Mutations in a minibinder against an alphaproteobacterial thioredoxin

The target was the thiol reductase thioredoxin from Alphaproteobacteria.

Target sequence: MASEDRMILCLACNAVNRVPEGKVLTAAKCGRCSQMLATPHPVDITNDQMRALEQKDTGAFVVDLWAPWCGPCRSMAPHYAAAAESLQGDVRFYKINTDQHPDAAIRLNIRGVPTLIAWKAGRELAKQAGAPGGAALERWARGLFGLSPTVN

Starting binder sequence: DKYRKKEGGGPIEVKDEKELDEVREELAEEVKRKNIILRFKDKKGNRYLIYYDKETKEVRKRKWRAV

Predicted complex (target, then binder):
């Protein structure tokens, strides 16, 4: 497939970057501002940044909509971080604190936290309320994005 | 107005959903005019958002919970 390059939004400067198929995302820097396009950790984003990702980004990413008062959200957080580290070359992991950004909760029409939303190729692949337990989160992400299962 | 934001940005407390509905009615024009979103919690721990819905043209509430 000749046109499988990803268009990756730089959240630092809003430039859109072409990243060739096969290039590991954590090795890619923004051509405009030199910031890394992906990190091995979940990154906090705003509703406006989520809108920009929806409109301009064609790569793979997951968003965790959460709140500080939500027990299941706090229990899920270390597993979300572990999945981000494990999948760092292929999938970006973001989070939106809905107490700080209630506009995101309204716009994305979510009724509870946590909610995981997955995107690839400029479209929403999944929207799942509730926290997958433990290693199920990474398996869910790998299955959804067509990535290899975790090996021993 | 008896429903001010708490210092530090926490949700506004109400006794129950009936009081929340009264607040929605009392603040409807301000919420619409300023296009603001208010966060509430009742005594049972239920959480709510009050906001102007541009599609329905109404000030609405959205019940909100941990899943």
């Amino acid at each position: 497939m000749a046109s499988e390059d990803r268009m990756i939004l730089c959240l630092a400067c809003n430039a859109v970057n072409r990243v060739p198929e096969g290039k590991v995302l954590t090795a890619a820097k923004c051509g405009r501002c030199s910031q890394m396009l992906a990190t091995p950790h979940p990154v906090d984003i705003t509703n406006d940044q989520m809108r920009a990702l929806e409109q301009k980004d064609t790569g793979a990413f997951v968003v965790d909509l959460w709140a500080p008062w939500c027990g299941p959200c706090r229990s899920m957080a270390p597993h979300y971080a572990a999945a981000a580290e494990s999948l760092q070359g292929d999938v970006r992991f973001y989070k939106i604190n809905t107490d700080q950004h209630p506009d995101a909760a309204i716009r994305l029409n979510i009724r509870g936290v946590p909610t995981l939303i997955a995107w690839k190729a400029g479209r929403e692949l999944a929207k799942q309320a509730g926290a997958p337990g433990g290693a199920a989160l990474e398996r869910w992400a790998r299955g959804l994005f067509g990535l290899s299962p975790t090996v021993n | 107005d008896k429903y001010r934001k708490k210092e530090g940005g926490g949700p506004i407390e109400v006794k129950d959903e009936k009081e929340l509905d009264e607040v929605r009615e009392e603040l409807a024009e301000e919420v619409k005019r300023k296009n603001i979103i208010l966060r509430f919690k009742d005594k049972k721990g239920n959480r709510y958002l009050i906001y102007y819905d541009k599609e329905t043209k109404e000030v609405r509430k959205r019940k909100w919970r941990a899943v």

Every structure and effect reported here came from computational prediction, and none was measured.

Round 1. Binder mutant R47Y/R65Q/A66H had greatly diminished predicted binding. In the parent sequence, strand residue R47 lay against target W69, while in the terminal loop R65 made a backbone hydrogen bond with target V113 and A66 touched target C70. The mutant could not be placed reliably, and no single mutation could be blamed.

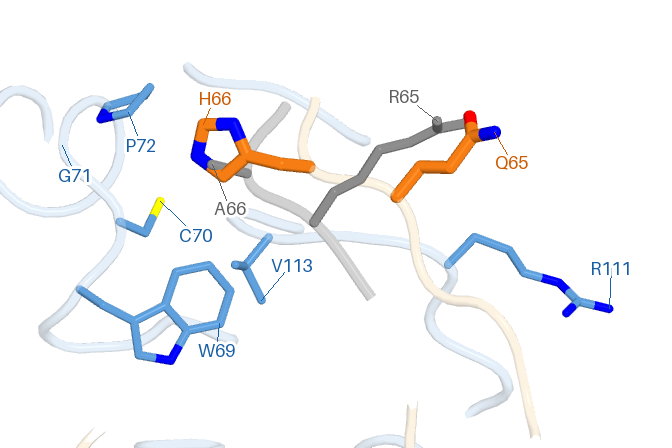
A66H and R65Q near target W69, C70 and V113, with old side chains in gray, new ones in orange and target residues in blue. The close-ups each come from a single predicted structure, whose polar contacts are dashed; the text counts only contacts that most of the models share.

Round 2. Under I37F, R47A and R65K, the predicted interface became much weaker. Binder loop residue I37 had rested on target P102, D103 and I106, a helical patch. No dependable complex emerged. Phenylalanine may have crowded that patch, or alanine may have been too short to reach target W69.

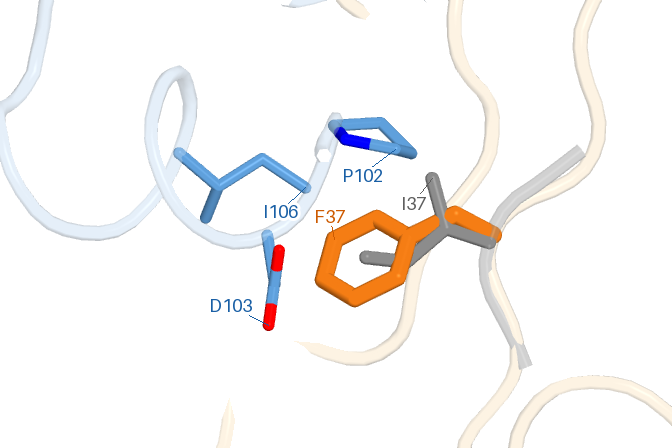
I37F, overlaid on the parent pose, beside target P102, D103 and I106.

Round 3. With W64S, R65M and A66E, the modelled complex seemed more loosely bound. Binder loop residue W64 had contacted target W69, T98, A105 and the stretch from I110 to V113; serine retained only W69. Binder R62 also lost its packing against target R111. M65 added a backbone hydrogen bond to target R111, and E66 reached target W69, G71 and P72, but these gains apparently did not compensate.

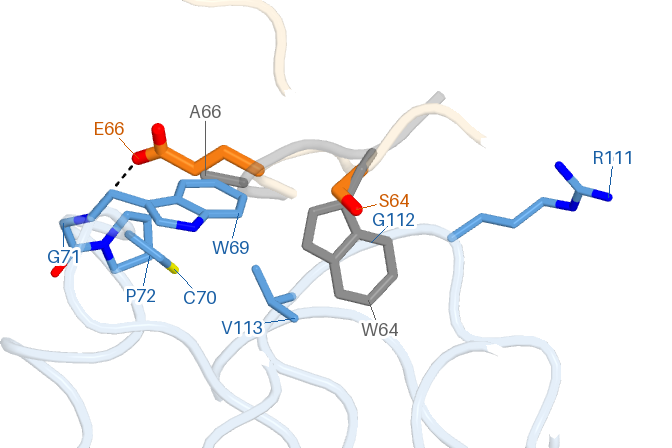
W64S and A66E among target W69 to P72 and R111 to V113.

Round 4. The combination R47E/L49V/A66S was a large loss for predicted binding. Binder strand residue L49 had made a nonpolar contact with target I106, and the mutant had no reliable placement. Shortening L49 or bringing a negative charge near target D99 could have contributed, although the effects were not separated.

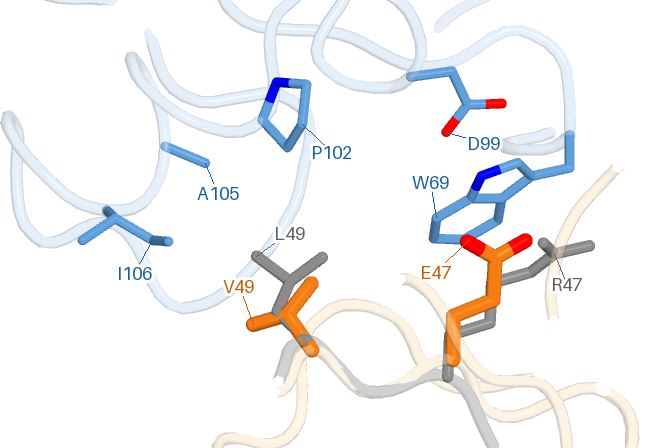
L49V and R47E, overlaid on the parent pose, near target W69, D99 and I106.

Round 5. Mutant R39H/R47Q/R65I showed sharply diminished computed binding. Binder strand residue R39 had formed a salt bridge with target D99, which a shorter, mostly neutral histidine would be unlikely to keep. That explanation remained tentative, since the mutations came together and the new contacts were uncertain.

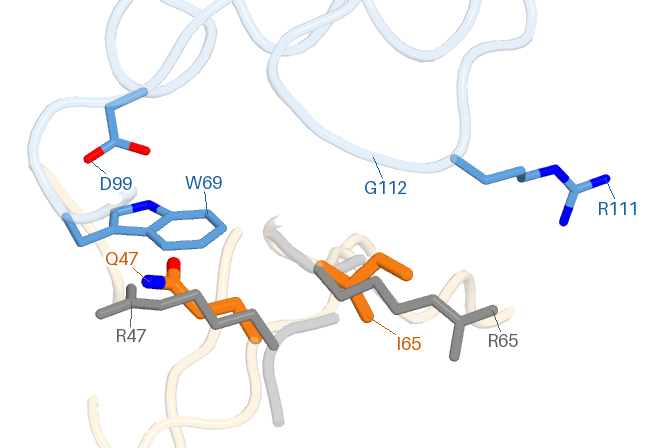
R65I and R47Q near target W69, D99, R111 and G112.

Round 6. Under R65P alone, the modelled interface became far weaker. Binder R65 had paired its backbone with that of target V113, whereas the mutant found no convincing pose. Proline lacks an amide hydrogen and restricts the main chain, so it probably disrupted this pairing.

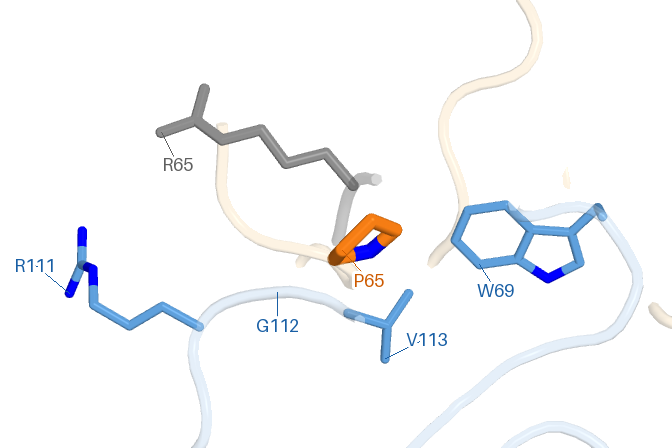
R65P beside target W69 and R111 to V113.

Round 7. With I37L, the predicted complex seemed much more loosely bound. Binder I37 had fitted against target P102, D103 and I106, but its isomer gave no trustworthy arrangement. Leucine branches one carbon farther from the backbone, which suggested that shape mattered here beyond hydrophobicity.

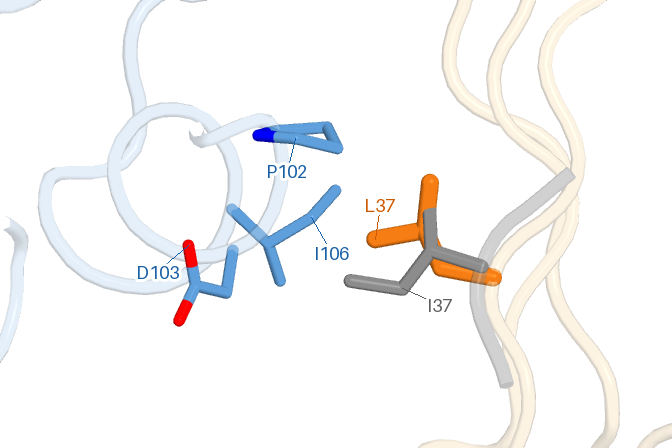
I37L beside target P102, D103 and I106.

Round 8. Together, L49F, R62I and A66L were a heavy loss for expected binding. Binder strand residue R62 had donated hydrogen bonds to target N109 and the backbone of target A105, which an isoleucine side chain cannot do. Added bulk at binder positions 49 and 66 may also have mattered, but the mutant's placement was too uncertain to tell.

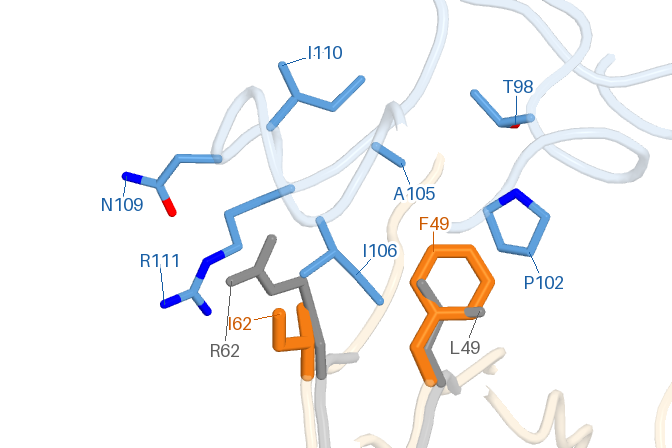
R62I and L49F near target A105, I106, N109 and R111.

Round 9. In mutant K63R, predicted binding was essentially preserved. Either side chain at this binder strand position only grazed target R111. Neighbouring R62 lost its packing against that arginine but also escaped its like charge, changes that may have offset each other. The parent sequence kept K63.

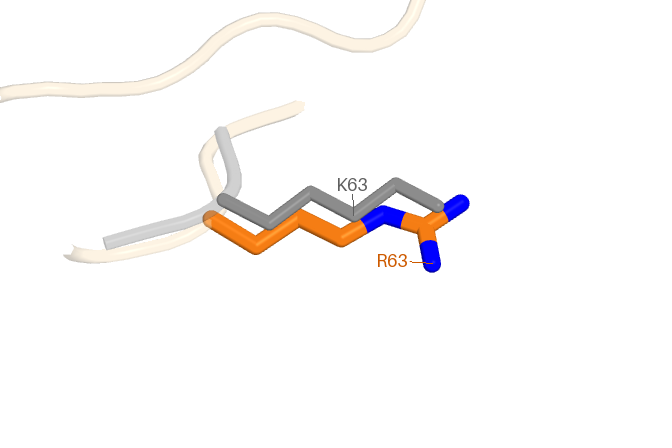
K63R, with no target residue near enough to be drawn.

Round 10. Under R39Y, the computed interface became weaker. The tyrosine still touched target D99 and formed hydrogen bonds with it and with target W69, but the salt bridge was gone. Neutral hydrogen bonds appeared to be an incomplete substitute for a positive charge opposite this aspartate.

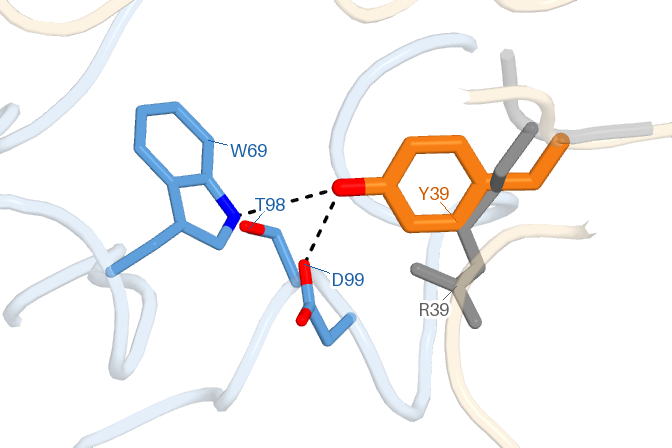
R39Y beside target W69, T98 and D99.

Round 11. With R47L, the modelled complex seemed far more loosely bound. Binder R47 had lain against target W69, and the mutant could not be positioned with confidence. Arginine offers an aromatic ring both reach and a flat cationic group, and leucine may have failed for lack of either.

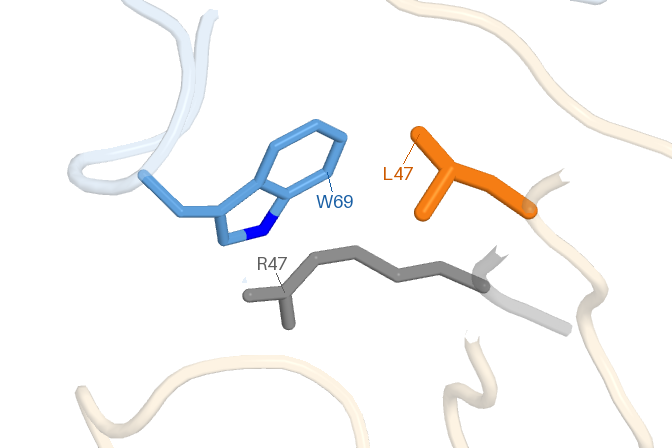
R47L beside target W69.

Round 12. L49Y was roughly binding-neutral in the prediction. Leucine had touched only target I106; tyrosine also reached target P102 and A105 and hydrogen-bonded to the backbone of target T98. Binder R62 gained contact with target I106 as well. The contacts did not explain the absence of a gain, and L49 stayed.

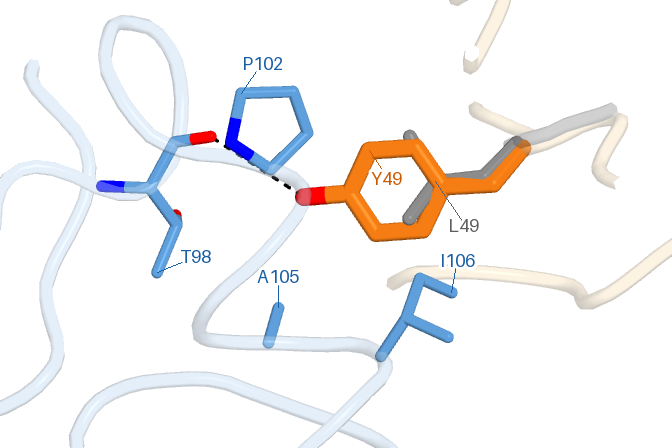
L49Y among target T98, P102, A105 and I106.

Round 13. Mutant I37M/R65K/A66G had severely diminished predicted binding. The binder adopted a different pose, in which M37 left the helical patch for target W69, C70 and P72 and paired its backbone with target V113. K65 and G66 made no consistent target contact. A poorer fit at position 37 or a more flexible terminal loop may have disfavored the original arrangement.

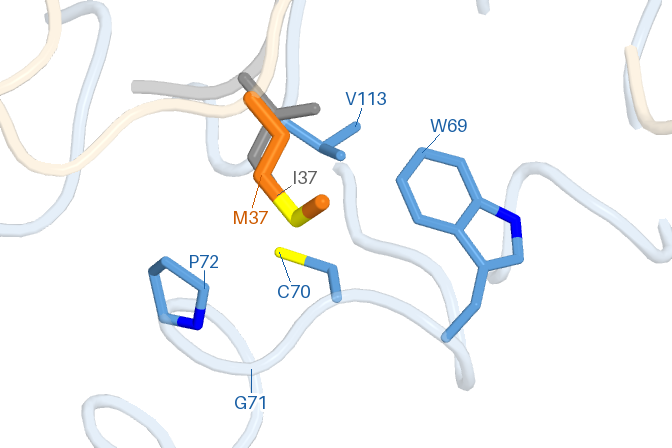
I37M, with the old binder overlaid on the new pose, near target W69, C70, P72 and V113.

Round 14. Under Y51F, the predicted interface became neither appreciably stronger nor weaker. Both rings at this binder strand position leaned on target I106, suggesting that the hydroxyl contributed little. The parent sequence retained Y51.

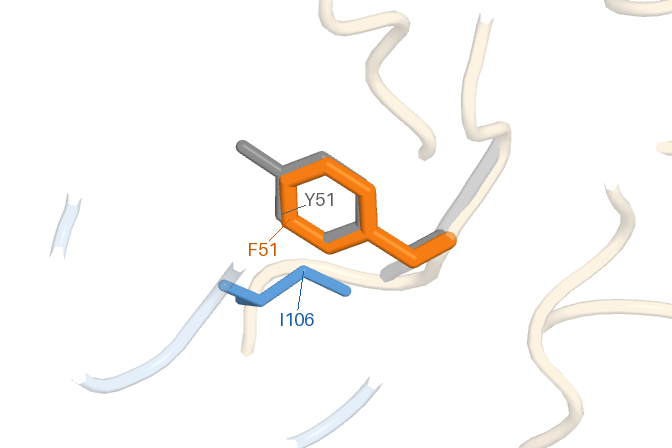
Y51F beside target I106.

Round 15. With I37V, the modelled complex seemed more tightly bound, and the mutation entered the parent sequence. Valine kept the contacts with target P102, D103 and I106, while binder R62 gained contact with I106. Unlike leucine, phenylalanine or methionine, valine shares isoleucine's branching at the beta carbon, and its smaller size may have let the binder settle better against the helix.

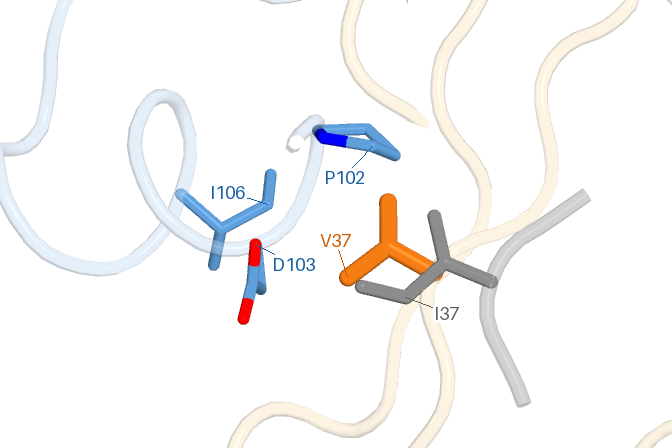
I37V beside target P102, D103 and I106.

Round 16. L49W, made in the new parent sequence, was a large loss for predicted binding. Tryptophan extended beyond target I106 to T98, P102 and A105. However, binder V37 lost target D103, and binder R39 lost both its contact with target P102 and its hydrogen bond to the target D99 backbone. Tyrosine had been tolerated earlier, so the larger indole may have exceeded the available space and displaced its neighbours.

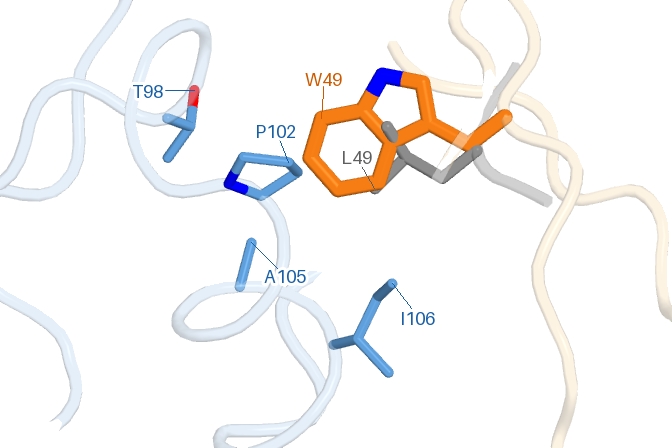
L49W among target T98, P102, A105 and I106.

Round 17. Mutant K15E/K63E/W64L showed enhanced predicted binding, and all three mutations were kept. Binder L64 gave up target T98 and A105 but still touched W69 and I110 to V113, and binder R65 gained a backbone hydrogen bond with target R111. Binder R62 lost a hydrogen bond to the target I110 backbone, and binder V67 lost its packing against target V113. Binder loop position 15 made no lasting target contact before or after, and E63 merely brushed target R111, as K63 had. Leucine may have eased backbone pairing, or the glutamates may have reduced charge repulsion, but no variant isolated either effect.

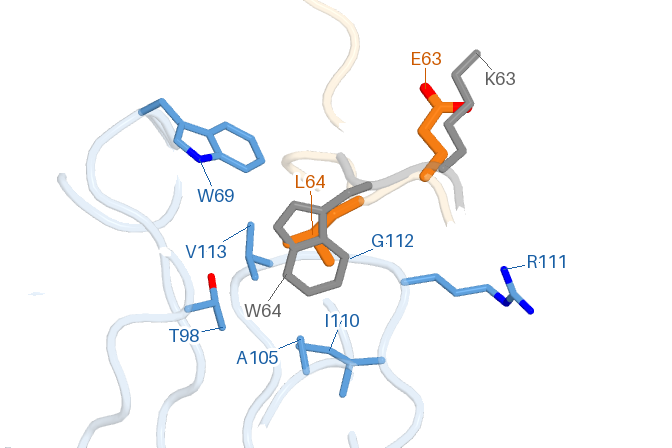
W64L and K63E near target W69, T98, A105 and I110 to V113.

The best design carried K15E, I37V, K63E and W64L. Its interface was modelled with confidence, and its predicted binding was far better than that of the starting binder.

Final binder sequence: DKYRKKEGGGPIEVEDEKELDEVREELAEEVKRKNIVLRFKDKKGNRYLIYYDKETKEVRKRELRAV

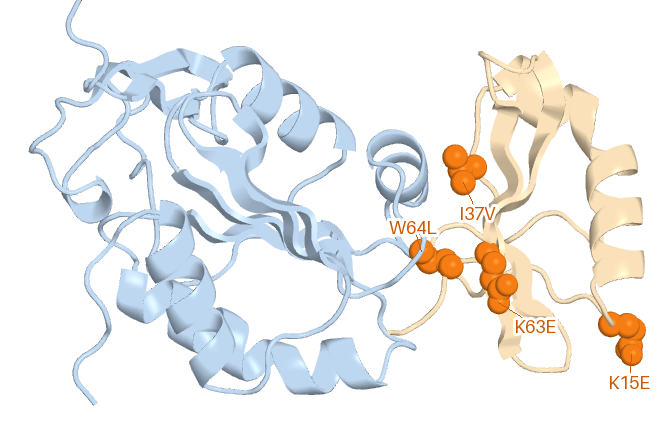
The final complex, with the target in pale blue, the binder in pale orange and side chains that differ from the start as orange spheres.

The predictions favored a binder that engaged both the target's P102 to I106 helix and its I110 to V113 loop. Against the helix, they favored a small beta-branched valine at binder position 37, leucine or tyrosine at 49, and tyrosine or phenylalanine at 51. Arginine was preferred at 39, opposite target D99, and at 47, against target W69. Binder R62 supplied hydrogen bonds to the helix end, although it was never mutated alone. Along the target loop, the favored design had a hydrophobic residue at 64, with leucine doing best in company with E15 and E63, and a backbone free to form hydrogen bonds at 65 and 67. The predictions argued against proline at 65, leucine at 37 or 47, tyrosine at 39 and tryptophan at 49, and against assuming that extra contacts meant tighter binding.